A minibinder for UPF0102 protein CME01_10420: a review of the design and its variants

The target is UPF0102 protein CME01_10420 from Alphaproteobacteria, and the sequence used here may be only one domain of it.

Target sequence: MKPWQGQVNNFVGQGGEAAAGRFLQQQGYEIVETNWTCKIGEIDLIARQNRLIIFVEVKTSKTIASALQMIGQAQQRRITNAAQIWIRENAFGPSYLFRFDAILVGSDQKLQHIQGAWTA

The binder is a 72-residue minibinder built mostly from helices.

Starting design: SFSVLIRFLSELAEFLKRKGNEGHYRAIQRLLEAARRNEPDEIERLLAELEQDPDLRKVAQVARVLFRLSQA

All the structures and rankings discussed here are a prediction model's output, and no experiment has yet tested them.

In the starting pose, the binder lies mainly across the target's helical surface. Its first helix places F8 against the target's G15, E11 and L12 against F11, and F15 against Q7, V8 and F11. H24, on the second helix, covers the target's W4. In a loop, D55 forms a salt bridge with K2, touches W4 and makes a backbone hydrogen bond to Q5. The fourth helix does much of the remaining work: K58 meets V12 and S61, Q61 hydrogen-bonds to S61, V62 rests on G15, and R64 and R68 hold Q109. V65 sits among V105, K110 and L111, L66 lies on A19, and L69 nestles against A19, R22 and F23 while its backbone hydrogen-bonds to Q26.

The first variant carries H24Y on the second helix and D41A on the third. It ranks worse than the parent sequence, so neither swap is kept. Y24 still rests on the target's W4, as H24 does, and position 41 has no steady target contact with either residue. Elsewhere, K19 gains a hydrogen bond to Q7, while D55 loses its backbone hydrogen bond to Q5. These contacts do not clearly explain the result.

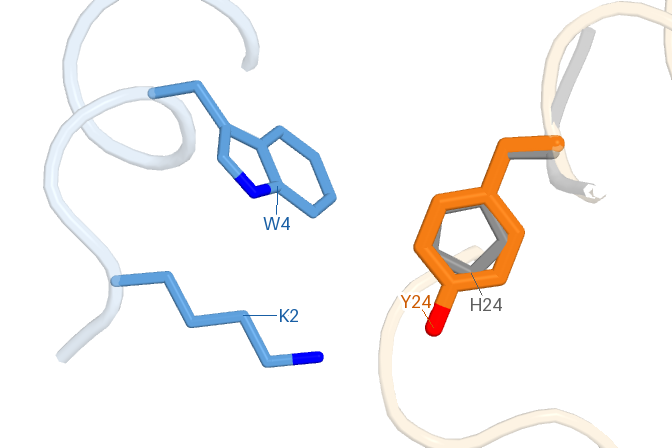
H24Y near the target's K2 and W4, with the old side chain in gray, the new one in orange and the target's residues in blue. Each close-up shows one of several predicted models, with close polar atoms joined by dashes; the text follows the consensus of the predictions, so the two can differ.

Next come two swaps on the first helix, F8D and K19D. Together they are predicted to impair binding, and the parent sequence stands. F8 covers the target's G15, whereas D8 shifts to F11. D19 now lies against W4, where K19 made only slight contact with Q7. L9 picks up F11, and L12 trades F11 for Q7 and V8, but E11 loses F11 and F15 loses V8. A likely reason is that a small, charged aspartate is a poor replacement for a large nonpolar ring at position 8, though K19D may share the blame.

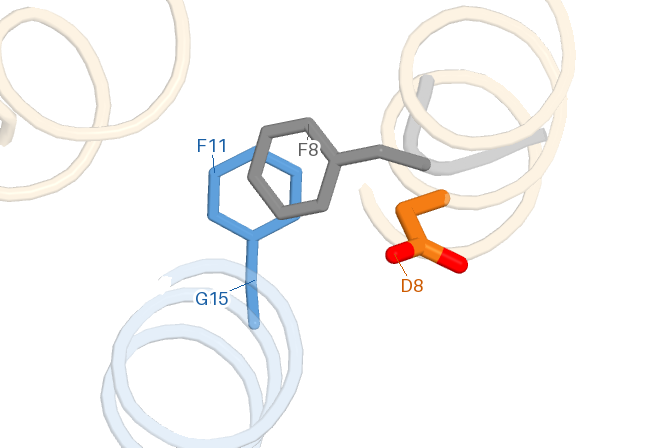
F8D beside the target's F11 and G15.

H24L returns to the second helix, paired with A72I at the binder's far end. Predicted affinity decreases, and both swaps are dropped. L24 keeps its place against the target's W4, and residue 72 grazes Q26 before and after. V65 even gains contact with Q109. Leucine does lack histidine's ring, but the contact list alone does not account for the lower rank.

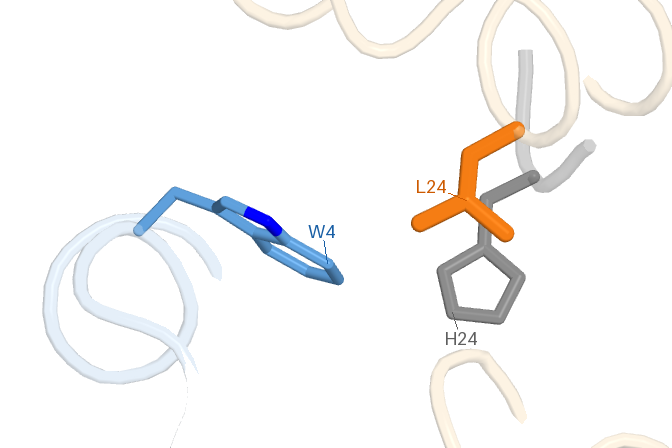
H24L against the target's W4.

The following variant combines D55I in the loop with L69D on the fourth helix. It ranks far worse than the parent sequence, which remains unchanged. I55 keeps W4 and touches Q5, but the salt bridge to the target's K2 and the backbone hydrogen bond to Q5 are gone. At position 69, aspartate gains a salt bridge with R22 and a hydrogen bond to Q26, yet gives up A19 and F23. H24 also loses W4. The drop probably owes something to putting a charge where leucine met nonpolar A19 and F23, but D55I cannot be separated from it.

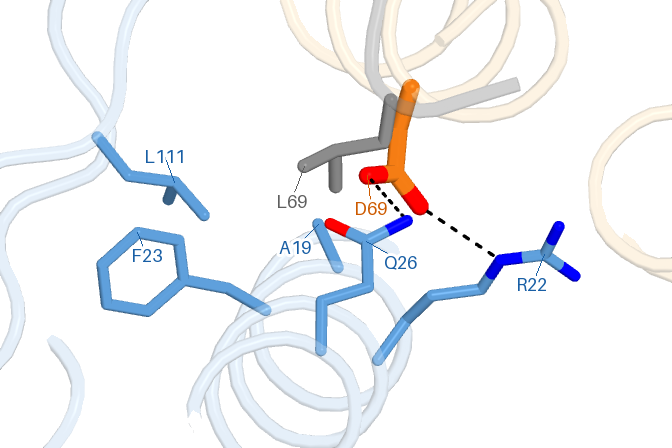
L69D among the target's A19, R22, F23, Q26 and L111.

N21E, in the loop after the first helix, is tried with E51H on the third helix. This pair ranks better, and both swaps enter the parent sequence. N21 only grazes the target's W4; E21 rests on it, hydrogen-bonds to it and forms a salt bridge with K2. H51 settles against Q109, which E51 scarcely reaches, and R64 adds a hydrogen bond to the same residue. D55 gives up W4. Glutamate's negative charge suits the positive K2, which may help, though the two swaps are not tested apart.

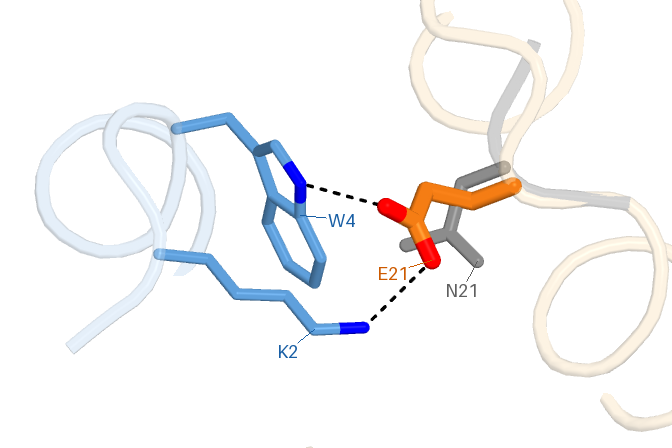
N21E beside the target's K2 and W4.

On this new parent sequence, F8Y on the first helix is joined by V65I on the fourth. Predicted affinity falls sharply, and neither swap is retained. Y8 still covers the target's F11 and G15, and its side chain adds a hydrogen bond to the backbone of F11. I65, however, keeps only Q109 of the four residues V65 touches, losing V105, K110 and L111. Isoleucine is slightly larger than valine and may not fit the same space. E11 and F15 also lose contacts on the target's helix, so the blame may be shared.

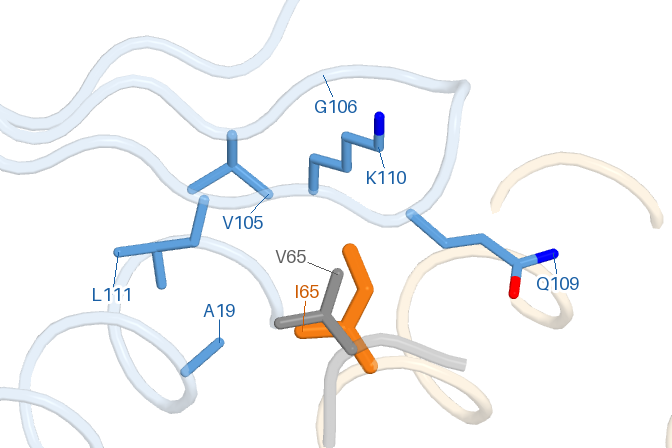
V65I near the target's A19, V105, G106, Q109, K110 and L111.

Three swaps follow: H24N on the second helix, with Q61R and L69I on the fourth. The variant ranks far lower than the parent sequence and is set aside. N24 barely reaches the target's K2 and W4, where H24 rests firmly on W4. R61 exchanges S61, G106 and Q109 for S107. I69 keeps R22, F23 and the backbone hydrogen bond to Q26, but loses A19. Asparagine is small and has no ring, which plausibly weakens the hold on W4; how much each swap costs is unclear.

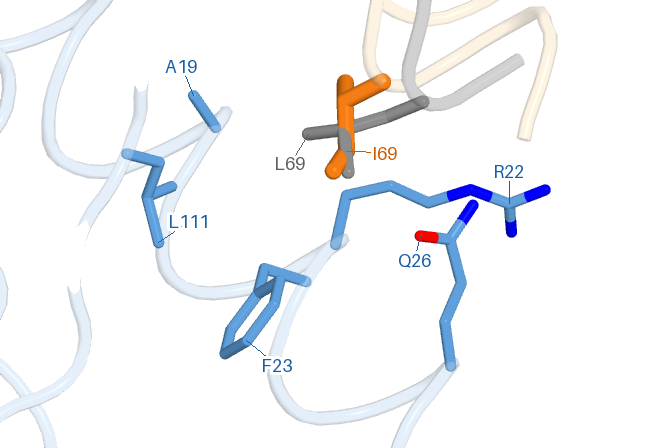
L69I among the target's A19, R22, F23, Q26 and L111.

F15L on the first helix, E21N in the loop and L69N on the fourth helix are then combined. The result is predicted to impair binding severely, so the parent sequence is unchanged. In that parent, F15 spans the target's W4, Q7, V8 and F11, E21 engages K2 and W4, and L69 covers A19, R22 and F23. The model finds no placement for the variant that can be trusted, so its new contacts cannot be read. Placing polar asparagine where leucine met A19 and F23 is one plausible cause among three swaps.

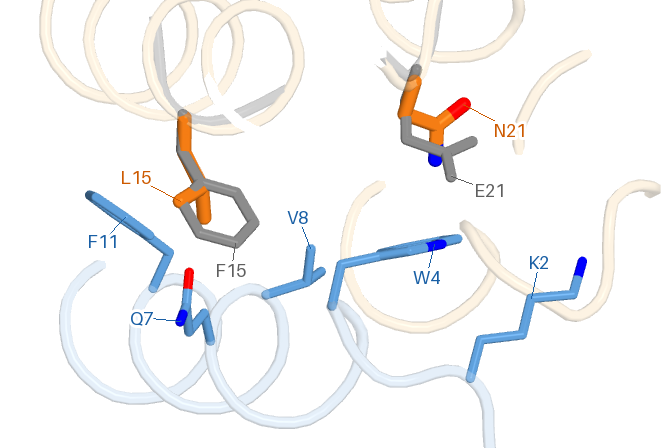
F15L and E21N near the target's K2, W4, Q7, V8 and F11.

V4D and L12I on the first helix are paired with Q61D on the fourth. Together they are predicted to improve binding, and all three join the parent sequence. V4 only brushes the target's A18, while D4 forms a salt bridge with R22. I12 keeps L12's contact with F11. D61 remains against G106 but gives up Q109 and the hydrogen bond to S61, and K58 no longer sits near the like-charged K62. The new pairing of opposite charges at D4 is a reasonable explanation, although no single swap can claim the gain.

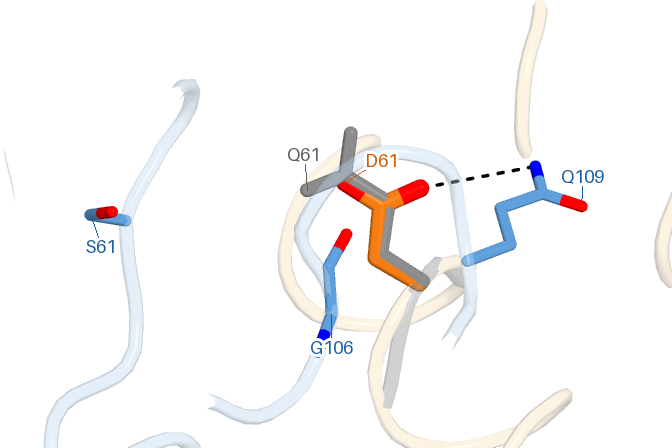
Q61D near the target's S61, G106 and Q109.

Three more first-helix swaps are made together: D4E, E11N and K19E. The variant ranks about level with the parent sequence, which is kept. E4 preserves the salt bridge with the target's R22, N11 still rests on F11, and position 19 makes only faint contact with W4 whichever residue is there. Since aspartate and glutamate carry the same charge, the steady pairing with R22 is easy to understand.

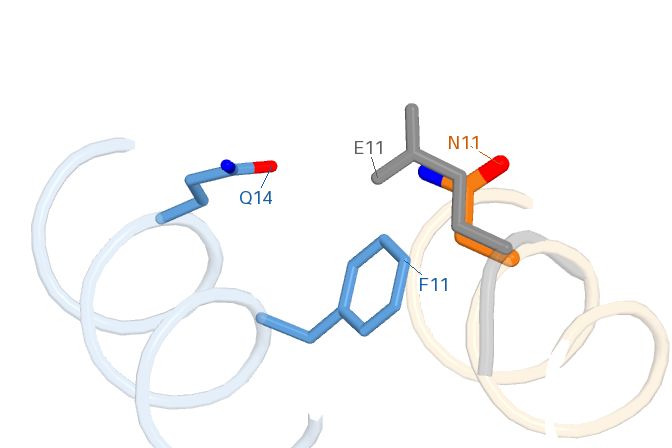
E11N beside the target's F11 and Q14.

The fourth helix next receives K58Q, V65I and L69Q. This combination ranks worse, and the parent sequence holds. Q58 stays against the target's V12. I65 keeps K110 and touches Q109, but loses V105 and L111. Q69 keeps A19, R22 and the backbone hydrogen bond to Q26, and its side chain adds a hydrogen bond to the backbone of A19, yet F23 is lost. Polar glutamine is probably a weaker partner than leucine for nonpolar F23, though V65I disturbs the surface as well.

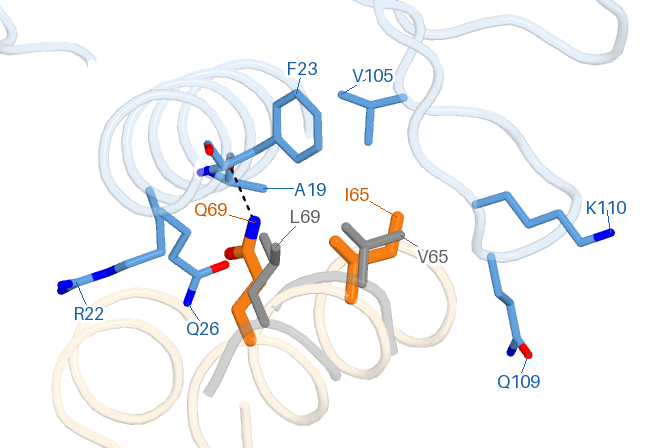
L69Q and V65I near the target's A19, R22, F23, Q26, V105, Q109 and K110.

E21A, H24F and H51R alter three separate places: the first loop, the second helix and the third. Predicted affinity is essentially unchanged, and none of the three is adopted. In the current parent sequence, E21 holds the target's W4 but no longer shows its salt bridge with K2; A21 barely touches W4. F24 covers K2 and W4 just as H24 does, and R51 stays on Q109. Phenylalanine retains an aromatic ring at position 24, which may be why that contact survives.

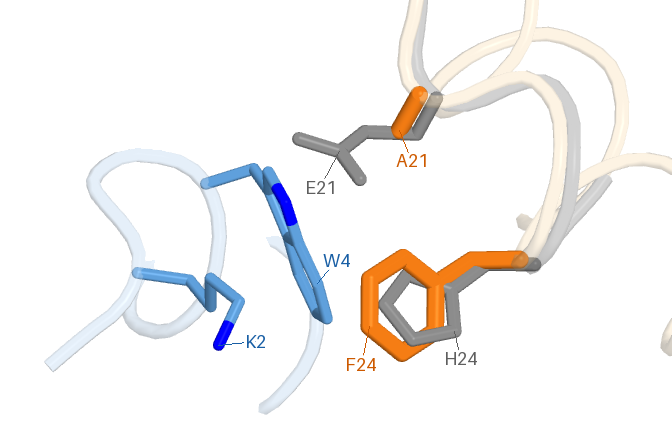
H24F and E21A near the target's K2 and W4.

D61Q, which restores the starting residue, is tried with L69Y, also on the fourth helix. The pair ranks lower than the parent sequence and goes no further. Q61 moves from the target's G106 to S107 and Q109, with a side-chain hydrogen bond to the backbone of S107. Y69 keeps F23 and the backbone hydrogen bond to Q26 and reaches L111, but loses A19 and R22. Tyrosine's greater bulk may displace it from the place leucine occupies, while D61Q remains a possible contributor.

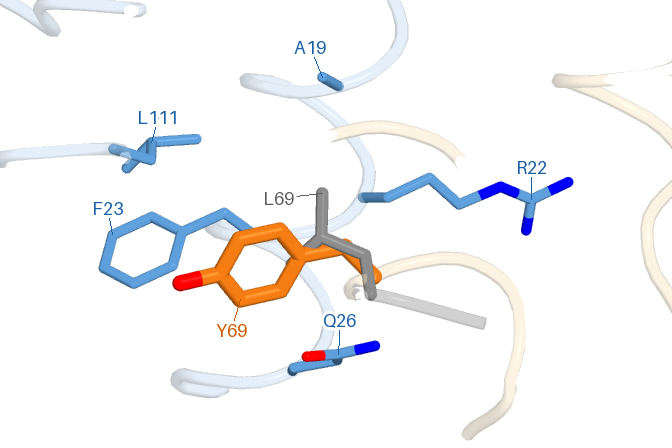
L69Y among the target's A19, R22, F23, Q26 and L111.

F8L and F15I replace two phenylalanines on the first helix. The variant ranks about the same, so the parent sequence carries on. L8 moves from the target's V12 and G15 to F11. I15 gives up W4 but retains Q7, V8 and F11. Around them, K19 picks up W4, V62 reaches V12, and I12 exchanges F11 for V8. Both replacements are nonpolar, which probably lets the helix keep a similar surface against the target.

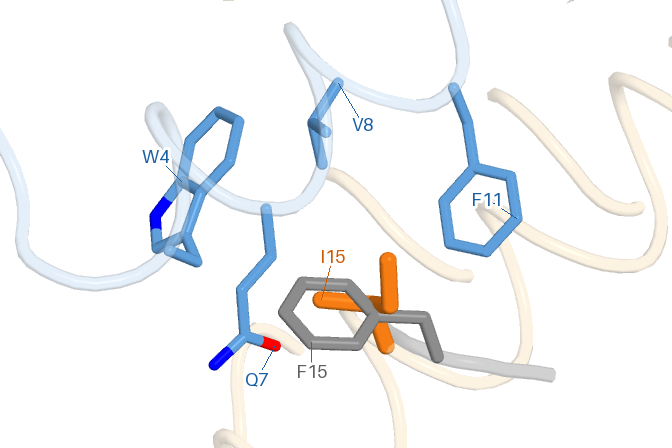
F15I near the target's W4, Q7, V8 and F11.

E11K on the first helix is joined by H24F on the second. Predicted affinity shows no real change, and both swaps are left out. K11 still lies on the target's F11 and adds a hydrogen bond to Q14, even though its charge is reversed. F24 again covers K2 and W4, while D55 loses its backbone hydrogen bond to Q5. Position 24 seems able to use either ring here, perhaps because both are aromatic.

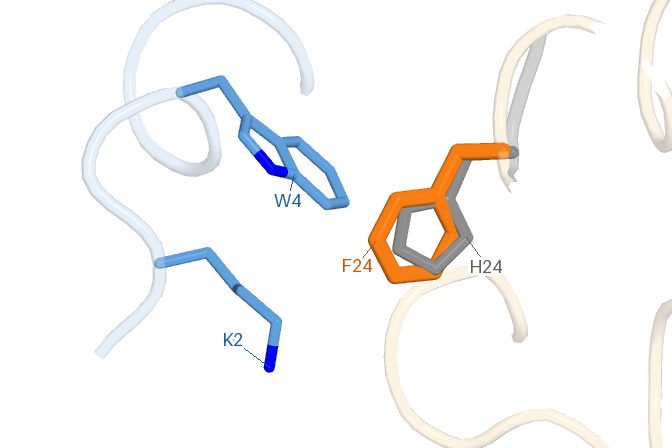
H24F against the target's K2 and W4.

F15R on the first helix, E21S in the loop and L66E on the fourth helix are changed together. They rank worse, leaving the parent sequence as it is. R15 keeps only the target's F11, losing W4, Q7 and V8. S21 barely touches W4. E66 stays on A19 and gains a salt bridge with R22, but L69 loses its contact with R22. A charged arginine is probably a poor substitute for phenylalanine on this largely nonpolar patch, though the other two swaps may also matter.

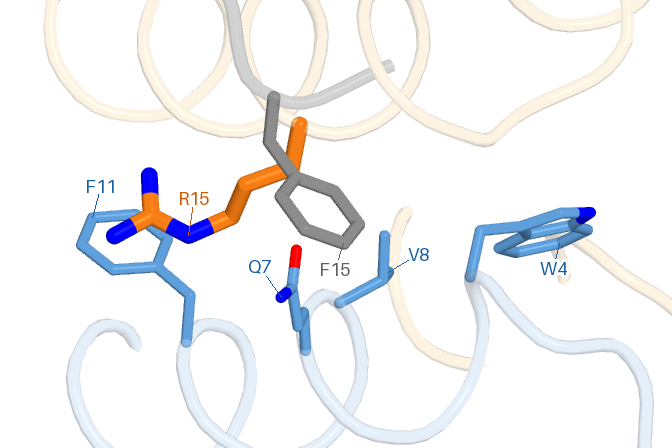
F15R near the target's W4, Q7, V8 and F11.

S3A and F8Y, both on the first helix, are tested with R64P on the fourth. The variant ranks far worse and is not adopted. In the parent sequence, S3 just brushes the target's R22, F8 covers V12 and G15, and R64 both touches and hydrogen-bonds to Q109. No dependable position emerges for the altered binder, so the new contacts are unknown. Proline has neither arginine's charge nor its length, so the hold on Q109 is probably lost, but F8Y may be equally responsible.

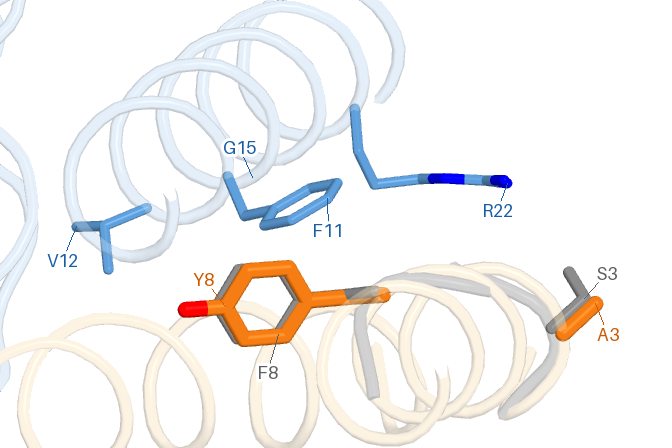
F8Y and S3A, with the variant laid onto the earlier design's pose, near the target's F11, V12, G15 and R22.

E21M in the loop is combined with R64S and V65E on the fourth helix. Predicted affinity drops steeply, and the parent sequence is retained. That parent has E21 on the target's W4, R64 on Q109, and V65 among V105, K110 and L111. Again the model cannot settle the variant in a reliable pose. Glutamate's charge is likely to sit badly where valine met nonpolar V105 and L111, but the three swaps cannot be told apart.

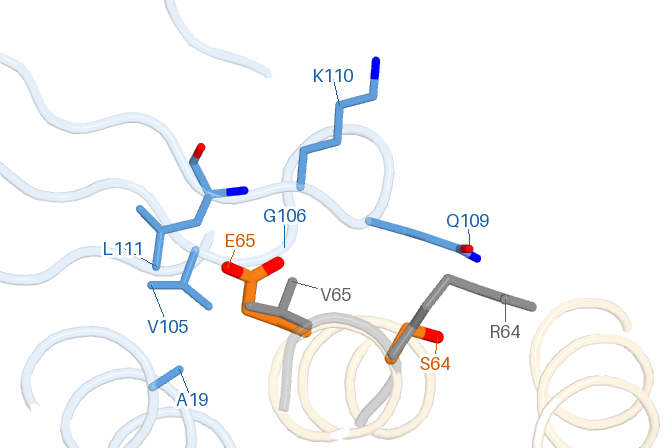
V65E and R64S, with the variant laid onto the earlier design's pose, near the target's A19, V105, G106, Q109, K110 and L111.

The best design overall is therefore the one reached with V4D, L12I and Q61D, added to the earlier N21E and E51H. It ranks far better than the starting design, and its predicted interface is confident.

Final design: SFSDLIRFLSEIAEFLKRKGEEGHYRAIQRLLEAARRNEPDEIERLLAELHQDPDLRKVADVARVLFRLSQA

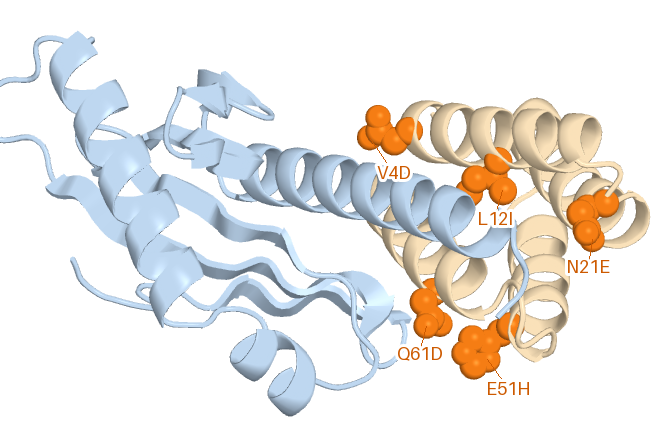
The whole final complex, with the target in pale blue, the binder in pale orange and the side chains that differ from the start as orange spheres.

For this target, the predictions favor a binder with a nonpolar core and a few well-placed charges around it. L69 is the position to protect first: aspartate, asparagine, isoleucine, glutamine and tyrosine all appear in lower-ranked variants, though always with other swaps. Leucine there meets the target's A19, R22 and F23. Valine at 65 deserves similar care, since both isoleucine trials lose V105 and L111 and rank lower, as does the glutamate trial, again in company.

On the first helix, positions 8 and 15 favor nonpolar side chains facing the target's F11, its neighbors and G15. Leucine at 8 and isoleucine at 15 are tolerated together, whereas variants with aspartate or tyrosine at 8, or arginine at 15, rank lower. Position 11 is more forgiving, with glutamate, asparagine and lysine all resting on F11. A negative charge at position 4 is a sensible choice opposite R22, and aspartate and glutamate both make that salt bridge.

Over W4, histidine or phenylalanine at 24 is the safer choice. Asparagine loses most of the contact, while tyrosine and leucine rank lower for reasons the contacts leave open. E21 arrives with an improvement, but alanine is later tolerated there, so its value seems to depend on the rest of the sequence. At 64, arginine's hold on Q109 looks worth keeping, because the variants with proline and serine both fall far, though neither isolates the position. Aspartate at 61 accompanies a gain, and the variant that reverses it ranks lower, but neither result belongs to that residue alone. Above all, the predictions advise against placing polar or charged side chains where L69, V65 and F15 meet the target's nonpolar surface.